Target, a bacterial DUF4160 domain-containing protein: MPELSRFYGIVIKMYFGDHDPPHFHAEYAEDRAVINIETLAVLGGRLPPRALGLVAEWAGSRYPAS

Starting antibody Fv: VH: QVQLVQSGAEVKKPGSSVKVSCKASGGSIRDGKVSWVRQAPGQGLEWMGWIRPYYGATNYAQKFQGRVIITADESSNTAYMELNSLKSEDTAVYYCAKPDEKKKGKGSKEKRRSDWIWGQGTMVTVSS VL: DIVLTQTPLSLPVSLGDQASISCRSSQSLLTRNGNSYLHWYLQKPGQSPKLLIYKASNRASGVPDRFSGSGSGTDFTLKISRVEAEDLGVYFCSQSGNMTGYTFGAGTKLELK

In silico complex, binder last:
Amino acid sequence: MPELSRFYGIVIKMYFGDHDPPHFHAEYAEDRAVINIETLAVLGGRLPPRALGLVAEWAGSRYPAS
Amino acid sequence: QVQLVQSGAEVKKPGSSVKVSCKASGGSIRDGKVSWVRQAPGQGLEWMGWIRPYYGATNYAQKFQGRVIITADESSNTAYMELNSLKSEDTAVYYCAKPDEKKKGKGSKEKRRSDWIWGQGTMVTVSS
Amino acid sequence: DIVLTQTPLSLPVSLGDQASISCRSSQSLLTRNGNSYLHWYLQKPGQSPKLLIYKASNRASGVPDRFSGSGSGTDFTLKISRVEAEDLGVYFCSQSGNMTGYTFGAGTKLELK
């Protein structure tokens, strides 16, 4: 499974295809989440709030709203 | 290639429950999503819900919320769909299916889009 | 949930006719990457649905060029330029745009007059 990015013990992996819109998976320790690239909504799983905040900051710098 | 094999046909009375199984081979049930879709005789397709087994997460269509339970057992490589409080309108063929999902690979080549992978379907008849 | 409304529900044709099928979504299926996540399938009797068009306008591998898709956001059209006997069956639109669940249209039966 290709690792896209790693920071503060968080691993980001990106999946995309022609059926579903792009999304990414974030892993931190035992926690895992599927996250919408555009809205940053958690589509499944969970992360601790601090880890989720770091993921949101990372995603905002790479996938800005405009 | 992943193949999905479902449990056999069932006849049920109104008010009862049914649990349909979907065993994967040639790949892990854990990978991606398993969706459940039904089709009543002469009618269209209805998406019921999915499970992402790796994440322990489910989503259900609003119509089935509260009546459907989708689970997966990784040790048997099998997903399940349970539908409760059956009515005659629930008479349909029930399919498990895996939507196409690709990972970005090395280089610029992307695998061309493949279709959904469907189980063979399970007829559930609800009659008094 | 996103609702997909197909029209017509039945489309009688003669072989060689042009056919046109509409799918309207209750919410936009357009994402920031410029794609509309609306797909078209054909289901023949006794078979599982087969993908024809993905992301509104892209033909799947092996699909003849007489099939074309168009539209963006909420309004989508599938056209068949010259209907052949193998094209008869039920056509469904499907959406994957909101990522919390899928929806299928009710289907359009393409049948001989």

The site combines a target loop, Phe16 to Pro22, with strands carrying Tyr15, His23, His25, Glu27, Arg32 and Val34, and with nearby Glu38, Leu43 and Gly44. Binder residues are marked VH or VL and numbered sequentially along each chain. Nothing here is measured: every structure and outcome is a prediction.

## Step 1: VL 55

Problem: What does VL p.Lys55Ala do in CDR-L2?

Solution: It is expected to reduce affinity. The lysine forms a salt bridge with target Asp18, which alanine cannot supply. That is a plausible cause, although the variant cannot be placed reliably on the target.

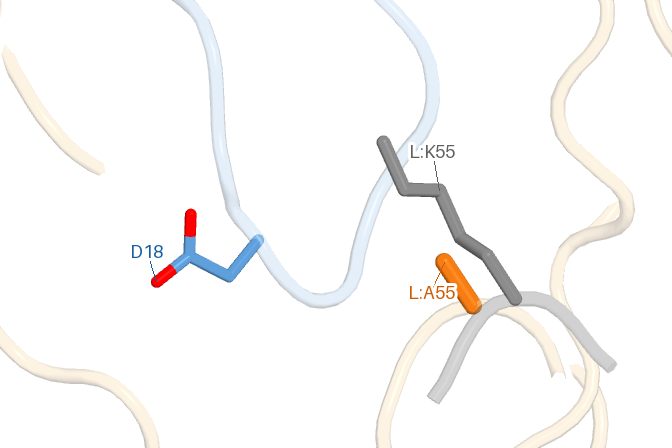
VL p.Lys55Ala by target Asp18, with the old side chain gray, the new one orange and target residues blue. Dashes in these pictures mark polar contacts in a single prediction; some don't hold up in repeat predictions, and the text doesn't count them.

## Step 2: VH 52, VH 113, VL 32

Problem: How do VH p.Arg52Lys, VH p.Arg113Pro and VL p.Arg32Asp fare together?

Solution: Predicted binding is weaker. The arginines contact target Val34, Asp18/His19 and Glu38, respectively. Aspartate might repel Glu38, but the new pose is uncertain and no mutation can be singled out.

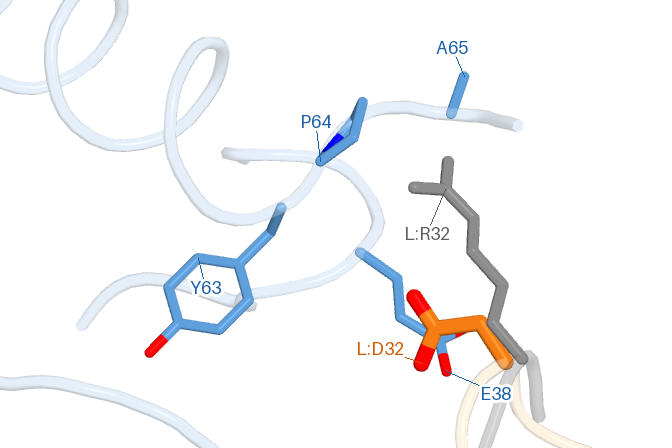
VL p.Arg32Asp, overlaid on the earlier pose, with target Glu38, Tyr63, Pro64 and Ala65.

## Step 3: VL 96

Problem: What follows from VL p.Ser96Thr in CDR-L3?

Solution: The variant is expected to be a much stronger binder and becomes the best design so far. Like serine, threonine touches target His19 and hydrogen-bonds to its backbone. VH Trp50 gains target Val34 and Leu43, while VH Arg52 shifts from Val34 to His25. The added methyl may settle the interface, but local contacts do not explain so large a gain.

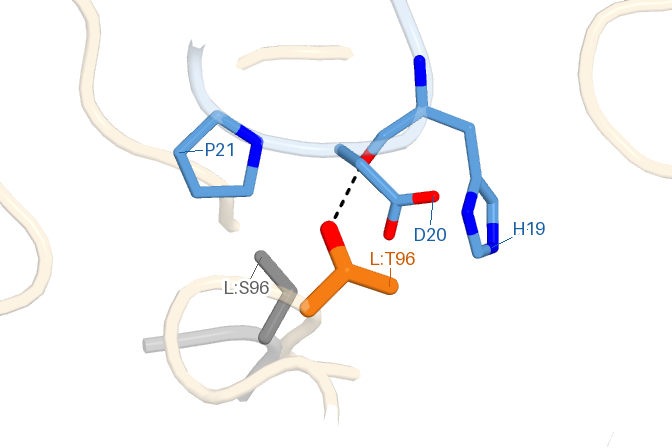
VL p.Ser96Thr with target His19, Asp20 and Pro21.

## Step 4: VH 57

Problem: With VL Thr96 carried forward, what does VH p.Ala57Val do in CDR-H2?

Solution: Predicted binding is weaker. Alanine touches target Gly44, and valine also reaches Arg32, Val34 and Gly45. However, VH Tyr54 loses target Arg32 and VH Trp50 loses Leu43. With these neighbours, the extra bulk seems to cost more than it brings.

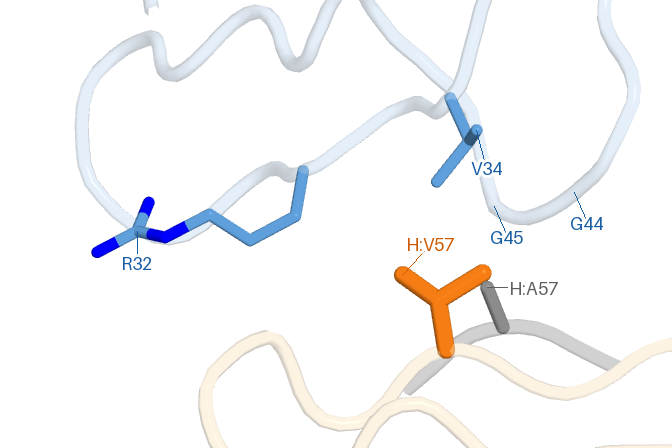
VH p.Ala57Val with target Arg32, Val34, Gly44 and Gly45.

## Step 5: VH 54, VH 116, VL 32

Problem: What comes of combining VH p.Tyr54Ile, VH p.Trp116Ala and VL p.Arg32Lys?

Solution: The combination is expected to reduce affinity sharply. VH Tyr54 hydrogen-bonds to target Glu27 and Arg32, and VH Trp116 rests against Asp18 and His19. Neither replacement keeps a lasting contact. VL Lys32 engages target Glu38 more closely than arginine does, but apparently cannot offset the lost aromatics.

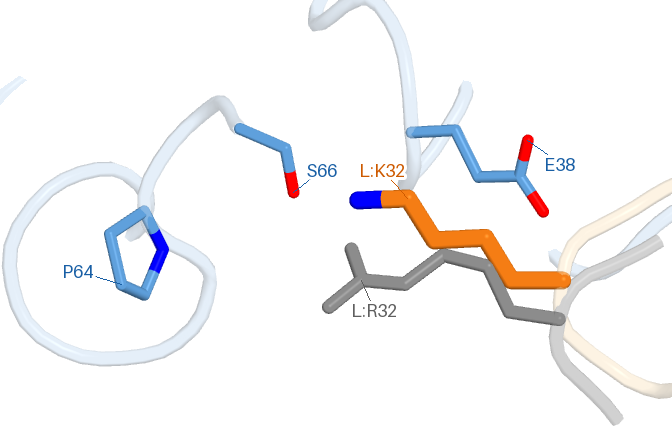
VL p.Arg32Lys with target Glu38, Pro64 and Ser66.

## Step 6: VH 52

Problem: How does VH p.Arg52Tyr fare in CDR-H2?

Solution: This variant is expected to be a weaker binder. Tyrosine retains arginine's contact with target His25, adds Val34 and hydrogen-bonds to His23. Yet VH Tyr54 loses its hydrogen bonds to target Glu27 and Arg32, so the ring may fit poorly in the loop as it stands.

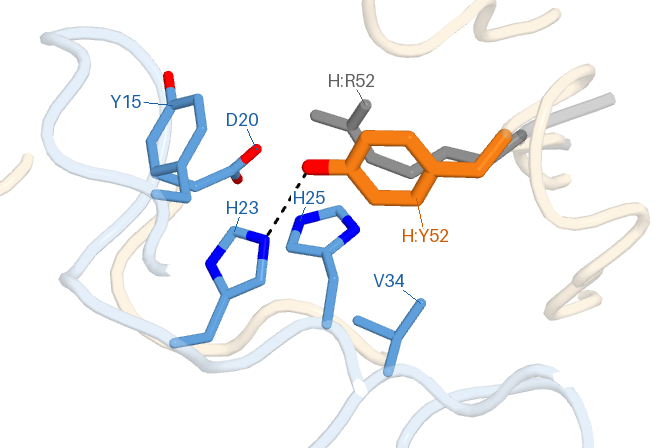
VH p.Arg52Tyr with target Tyr15, Asp20, His23, His25 and Val34.

## Step 7: VL 31, 33 and 96

Problem: What is the joint effect of VL p.Thr31Arg, p.Asn33Asp and p.Thr96Ile?

Solution: Predicted binding is far weaker. The original residues meet target Pro21, Pro22 and His19, respectively. Isoleucine lacks threonine's hydroxyl, and the other mutations put charges beside prolines. Any could contribute, as no dependable pose emerges.

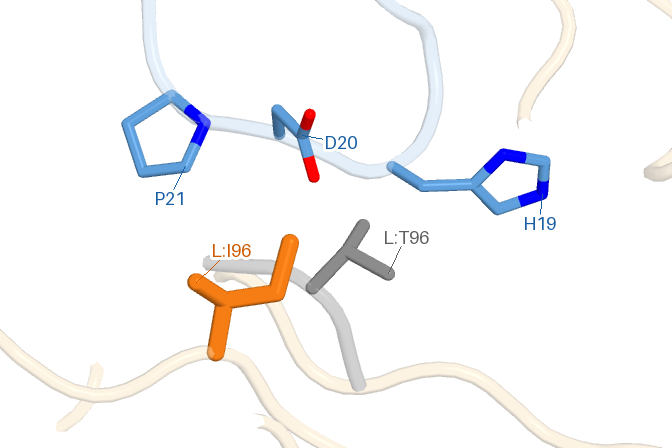
VL p.Thr96Ile with target His19, Asp20 and Pro21.

## Step 8: VH 55

Problem: What happens with VH p.Tyr55Asp in CDR-H2?

Solution: It is expected to reduce affinity greatly. The tyrosine hydrogen-bonds to target His25 and lies against Arg32 and Val34. The variant's placement is unresolved, but the small aspartate may leave a gap that its present neighbours cannot fill.

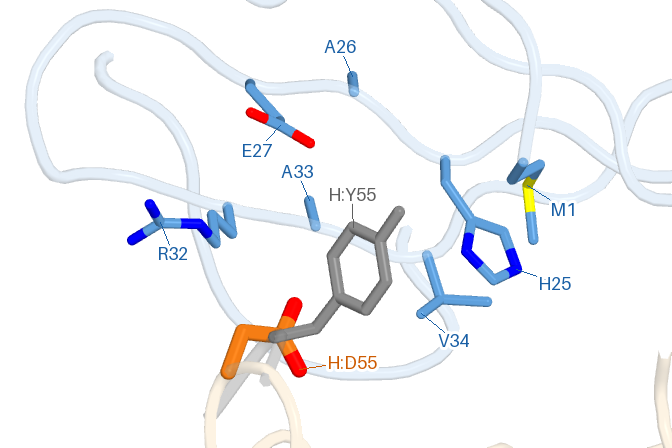
VH p.Tyr55Asp, overlaid on the earlier pose, with target Met1, His25, Glu27, Arg32 and Val34.

## Step 9: VH 100

Problem: How does CDR-H3 respond to VH p.Asp100Trp?

Solution: Predicted binding is weaker. Aspartate hydrogen-bonds to target Tyr15 and to the backbone of Asp18 and His19, whereas tryptophan finds no consistent partner. A compact hydrogen-bond acceptor probably suits this spot better than a large ring.

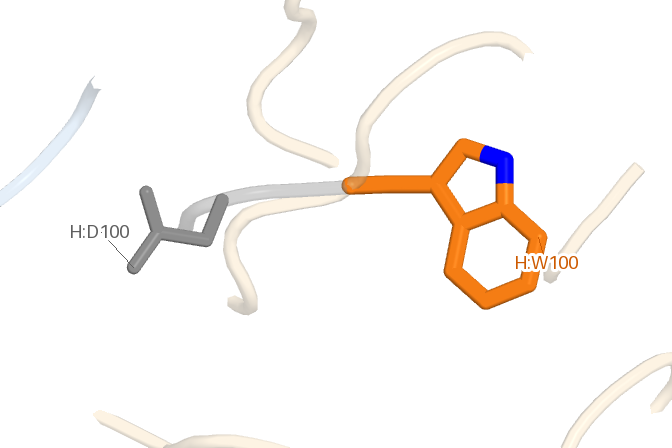
VH p.Asp100Trp, with the old binder overlaid on the new pose and no target residue close enough to draw.

## Step 10: VH 54, VL 37, VL 96

Problem: What do VH p.Tyr54Gly, VL p.Tyr37Leu and VL p.Thr96Gly do together?

Solution: The result is expected to be a much weaker binder. The mutations remove the side chains that bond to target Glu27 and Arg32, span His19 to Pro21, and hold His19, respectively. With the pose in doubt, their shares of the loss are unknown.

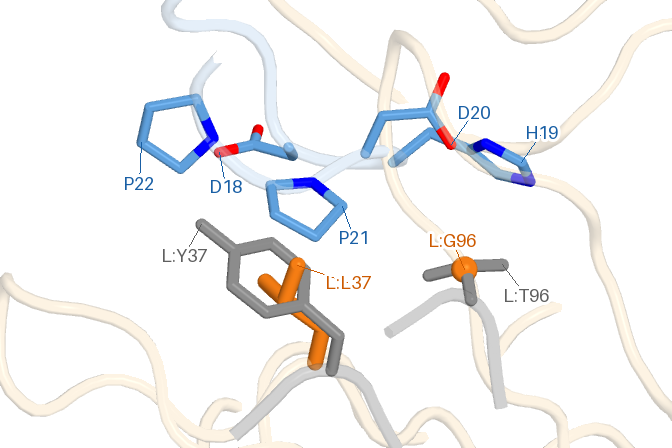
VL p.Tyr37Leu and p.Thr96Gly, overlaid on the earlier pose, with target Asp18 to Pro22.

## Step 11: VH 114, VL 31, VL 55

Problem: Where do VH p.Ser114Thr, VL p.Thr31Val and VL p.Lys55Met lead?

Solution: Predicted binding is much weaker. VL Val31 keeps the contact with target Pro21. Target Asp18, though, loses its hydrogen bond from VH 114 and its salt bridge from VL 55, where methionine merely touches it. As in step 1, this suggests that Asp18 needs polar partners, although no mutation is isolated here.

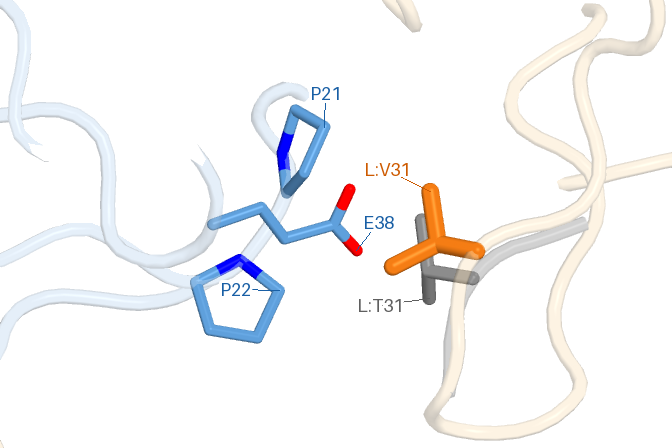
VL p.Thr31Val with target Pro21, Pro22 and Glu38.

## Step 12: VH 52, 55 and 99

Problem: How do VH p.Arg52Tyr, p.Tyr55Asp and p.Pro99Glu behave in combination?

Solution: They are expected to enhance affinity, and all three join the best design so far. VH Tyr52 extends from target His25 to Tyr15 and Val34 and hydrogen-bonds to His23. VH Asp55 retains the His25 hydrogen bond and the Arg32 contact. VH Glu99 touches target His19 as proline does, despite the like charge of nearby Asp20.

The first two mutations each weaken predicted binding alone. Perhaps the smaller residue at VH 55 makes room for the ring at VH 52, which takes over Val34, but VH Glu99 could also be responsible.

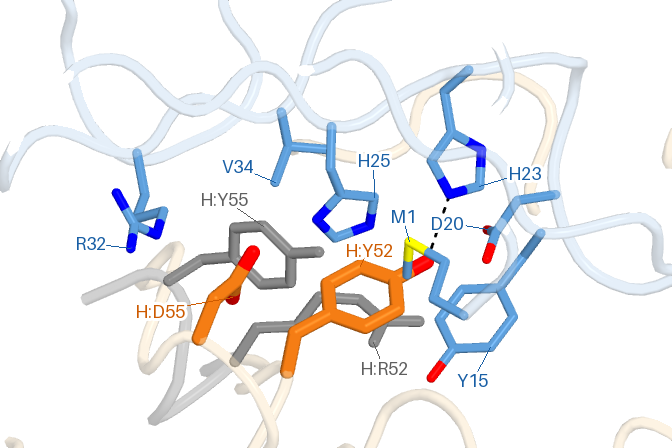
VH p.Arg52Tyr and p.Tyr55Asp with target Tyr15, His23, His25, Arg32 and Val34.

## Step 13: VH 57

Problem: What does VH p.Ala57Val do on this background?

Solution: Predicted binding is stronger, making this the best design so far. Alanine only grazes target Val34, while valine meets Arg32, Val34 and Gly44. VH Trp50 gives up Val34, but the losses of step 4 do not recur. The remodelled loop may now accommodate a branched side chain.

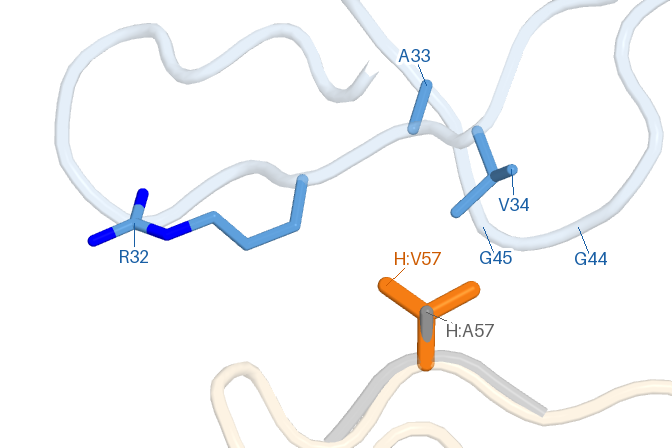
VH p.Ala57Val with target Arg32, Ala33, Val34, Gly44 and Gly45.

## Step 14: VH 102

Problem: What is the effect of VH p.Lys102Glu in CDR-H3?

Solution: Predicted binding is about the same, so lysine stays. It touches target Phe16 and shares a backbone hydrogen bond with it; glutamate makes no persistent contact. VH Glu99 shifts toward target Gly17 and Asp18, possibly compensating.

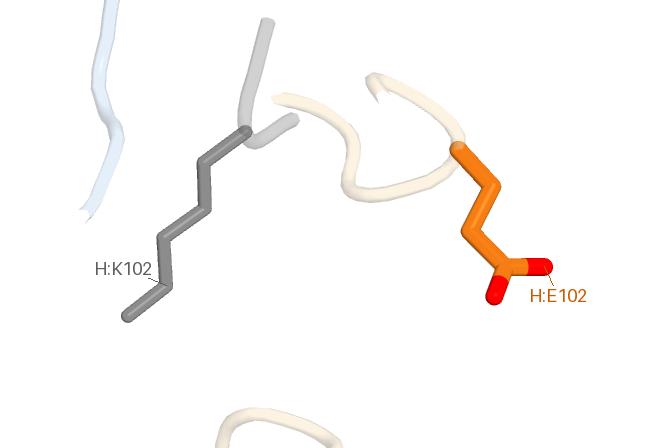
VH p.Lys102Glu, with the old binder overlaid on the new pose and no target residue within drawing range.

## Step 15: VH 59

Problem: What does VH p.Asn59His do in CDR-H2?

Solution: It is expected to leave affinity essentially unchanged and is not kept. Both residues hydrogen-bond to the backbone of target Leu43, which probably makes them interchangeable.

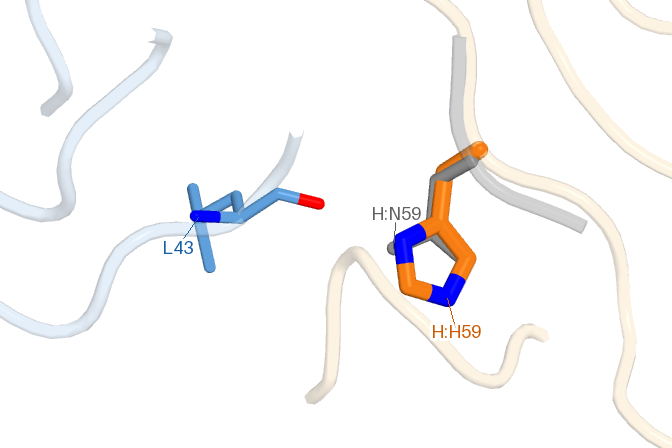
VH p.Asn59His with target Leu43.

## Step 16: VH 102

Problem: How does VH p.Lys102Ser compare?

Solution: The variant is expected to be a similar binder, and lysine again stays. Serine loses target Phe16, and VH Glu99 shifts as in step 14. Side-chain charge seems to matter little here.

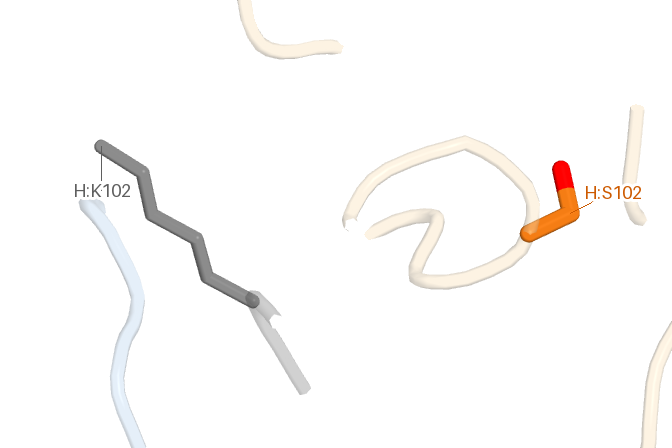
VH p.Lys102Ser, with the old binder overlaid on the new pose and no target residue near enough to show.

## Step 17: VL 97

Problem: What does VL p.Gly97Tyr do in CDR-L3?

Solution: Predicted binding hardly changes, so glycine remains. Glycine just brushes target Pro21, and tyrosine only skims Pro21 and Glu38, apparently adding bulk without useful contact.

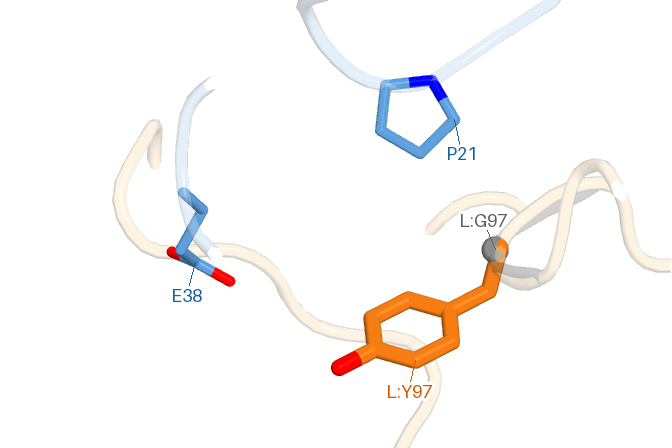
VL p.Gly97Tyr with target Pro21 and Glu38.

## What the target wants

The best design overall, from step 13, carries VL p.Ser96Thr with VH p.Arg52Tyr, p.Tyr55Asp, p.Ala57Val and p.Pro99Glu. Its interface is modelled confidently, and it is expected to be a much stronger binder than the start.

Final design: VH: QVQLVQSGAEVKKPGSSVKVSCKASGGSIRDGKVSWVRQAPGQGLEWMGWIYPYDGVTNYAQKFQGRVIITADESSNTAYMELNSLKSEDTAVYYCAKEDEKKKGKGSKEKRRSDWIWGQGTMVTVSS VL: DIVLTQTPLSLPVSLGDQASISCRSSQSLLTRNGNSYLHWYLQKPGQSPKLLIYKASNRASGVPDRFSGSGSGTDFTLKISRVEAEDLGVYFCSQTGNMTGYTFGAGTKLELK

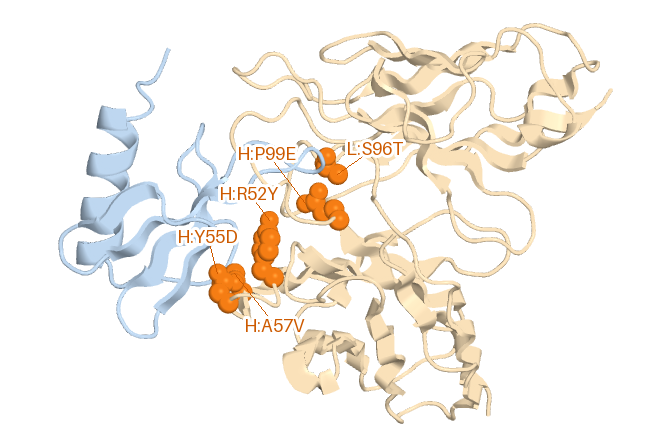
The final complex, target pale blue and binder pale orange, with side chains that differ from the start as orange spheres.

At the target loop, the predictions favor a positive charge at VL 55 for Asp18 and threonine at VL 96 for the His19 backbone. VL Tyr37, VL Tyr102 and VH Trp116 surround this loop with aromatic rings, and VH Lys33 pairs with target Asp20.

At the target strands, they favor a matched set: tyrosine at VH 52 for His23, His25 and Val34, aspartate at VH 55 for His25 and Arg32, and valine at VH 57 for Val34 and Gly44, all in the company of VH Glu99. VH 59, VH 102 and VL 97 tolerate the replacements tried.

The predictions argue against stripping polar partners from target Asp18, putting tryptophan at VH 100, or removing several interface aromatics at once. They also argue against introducing the favored CDR-H2 residues one by one into the original loop, where each alone is expected to reduce affinity.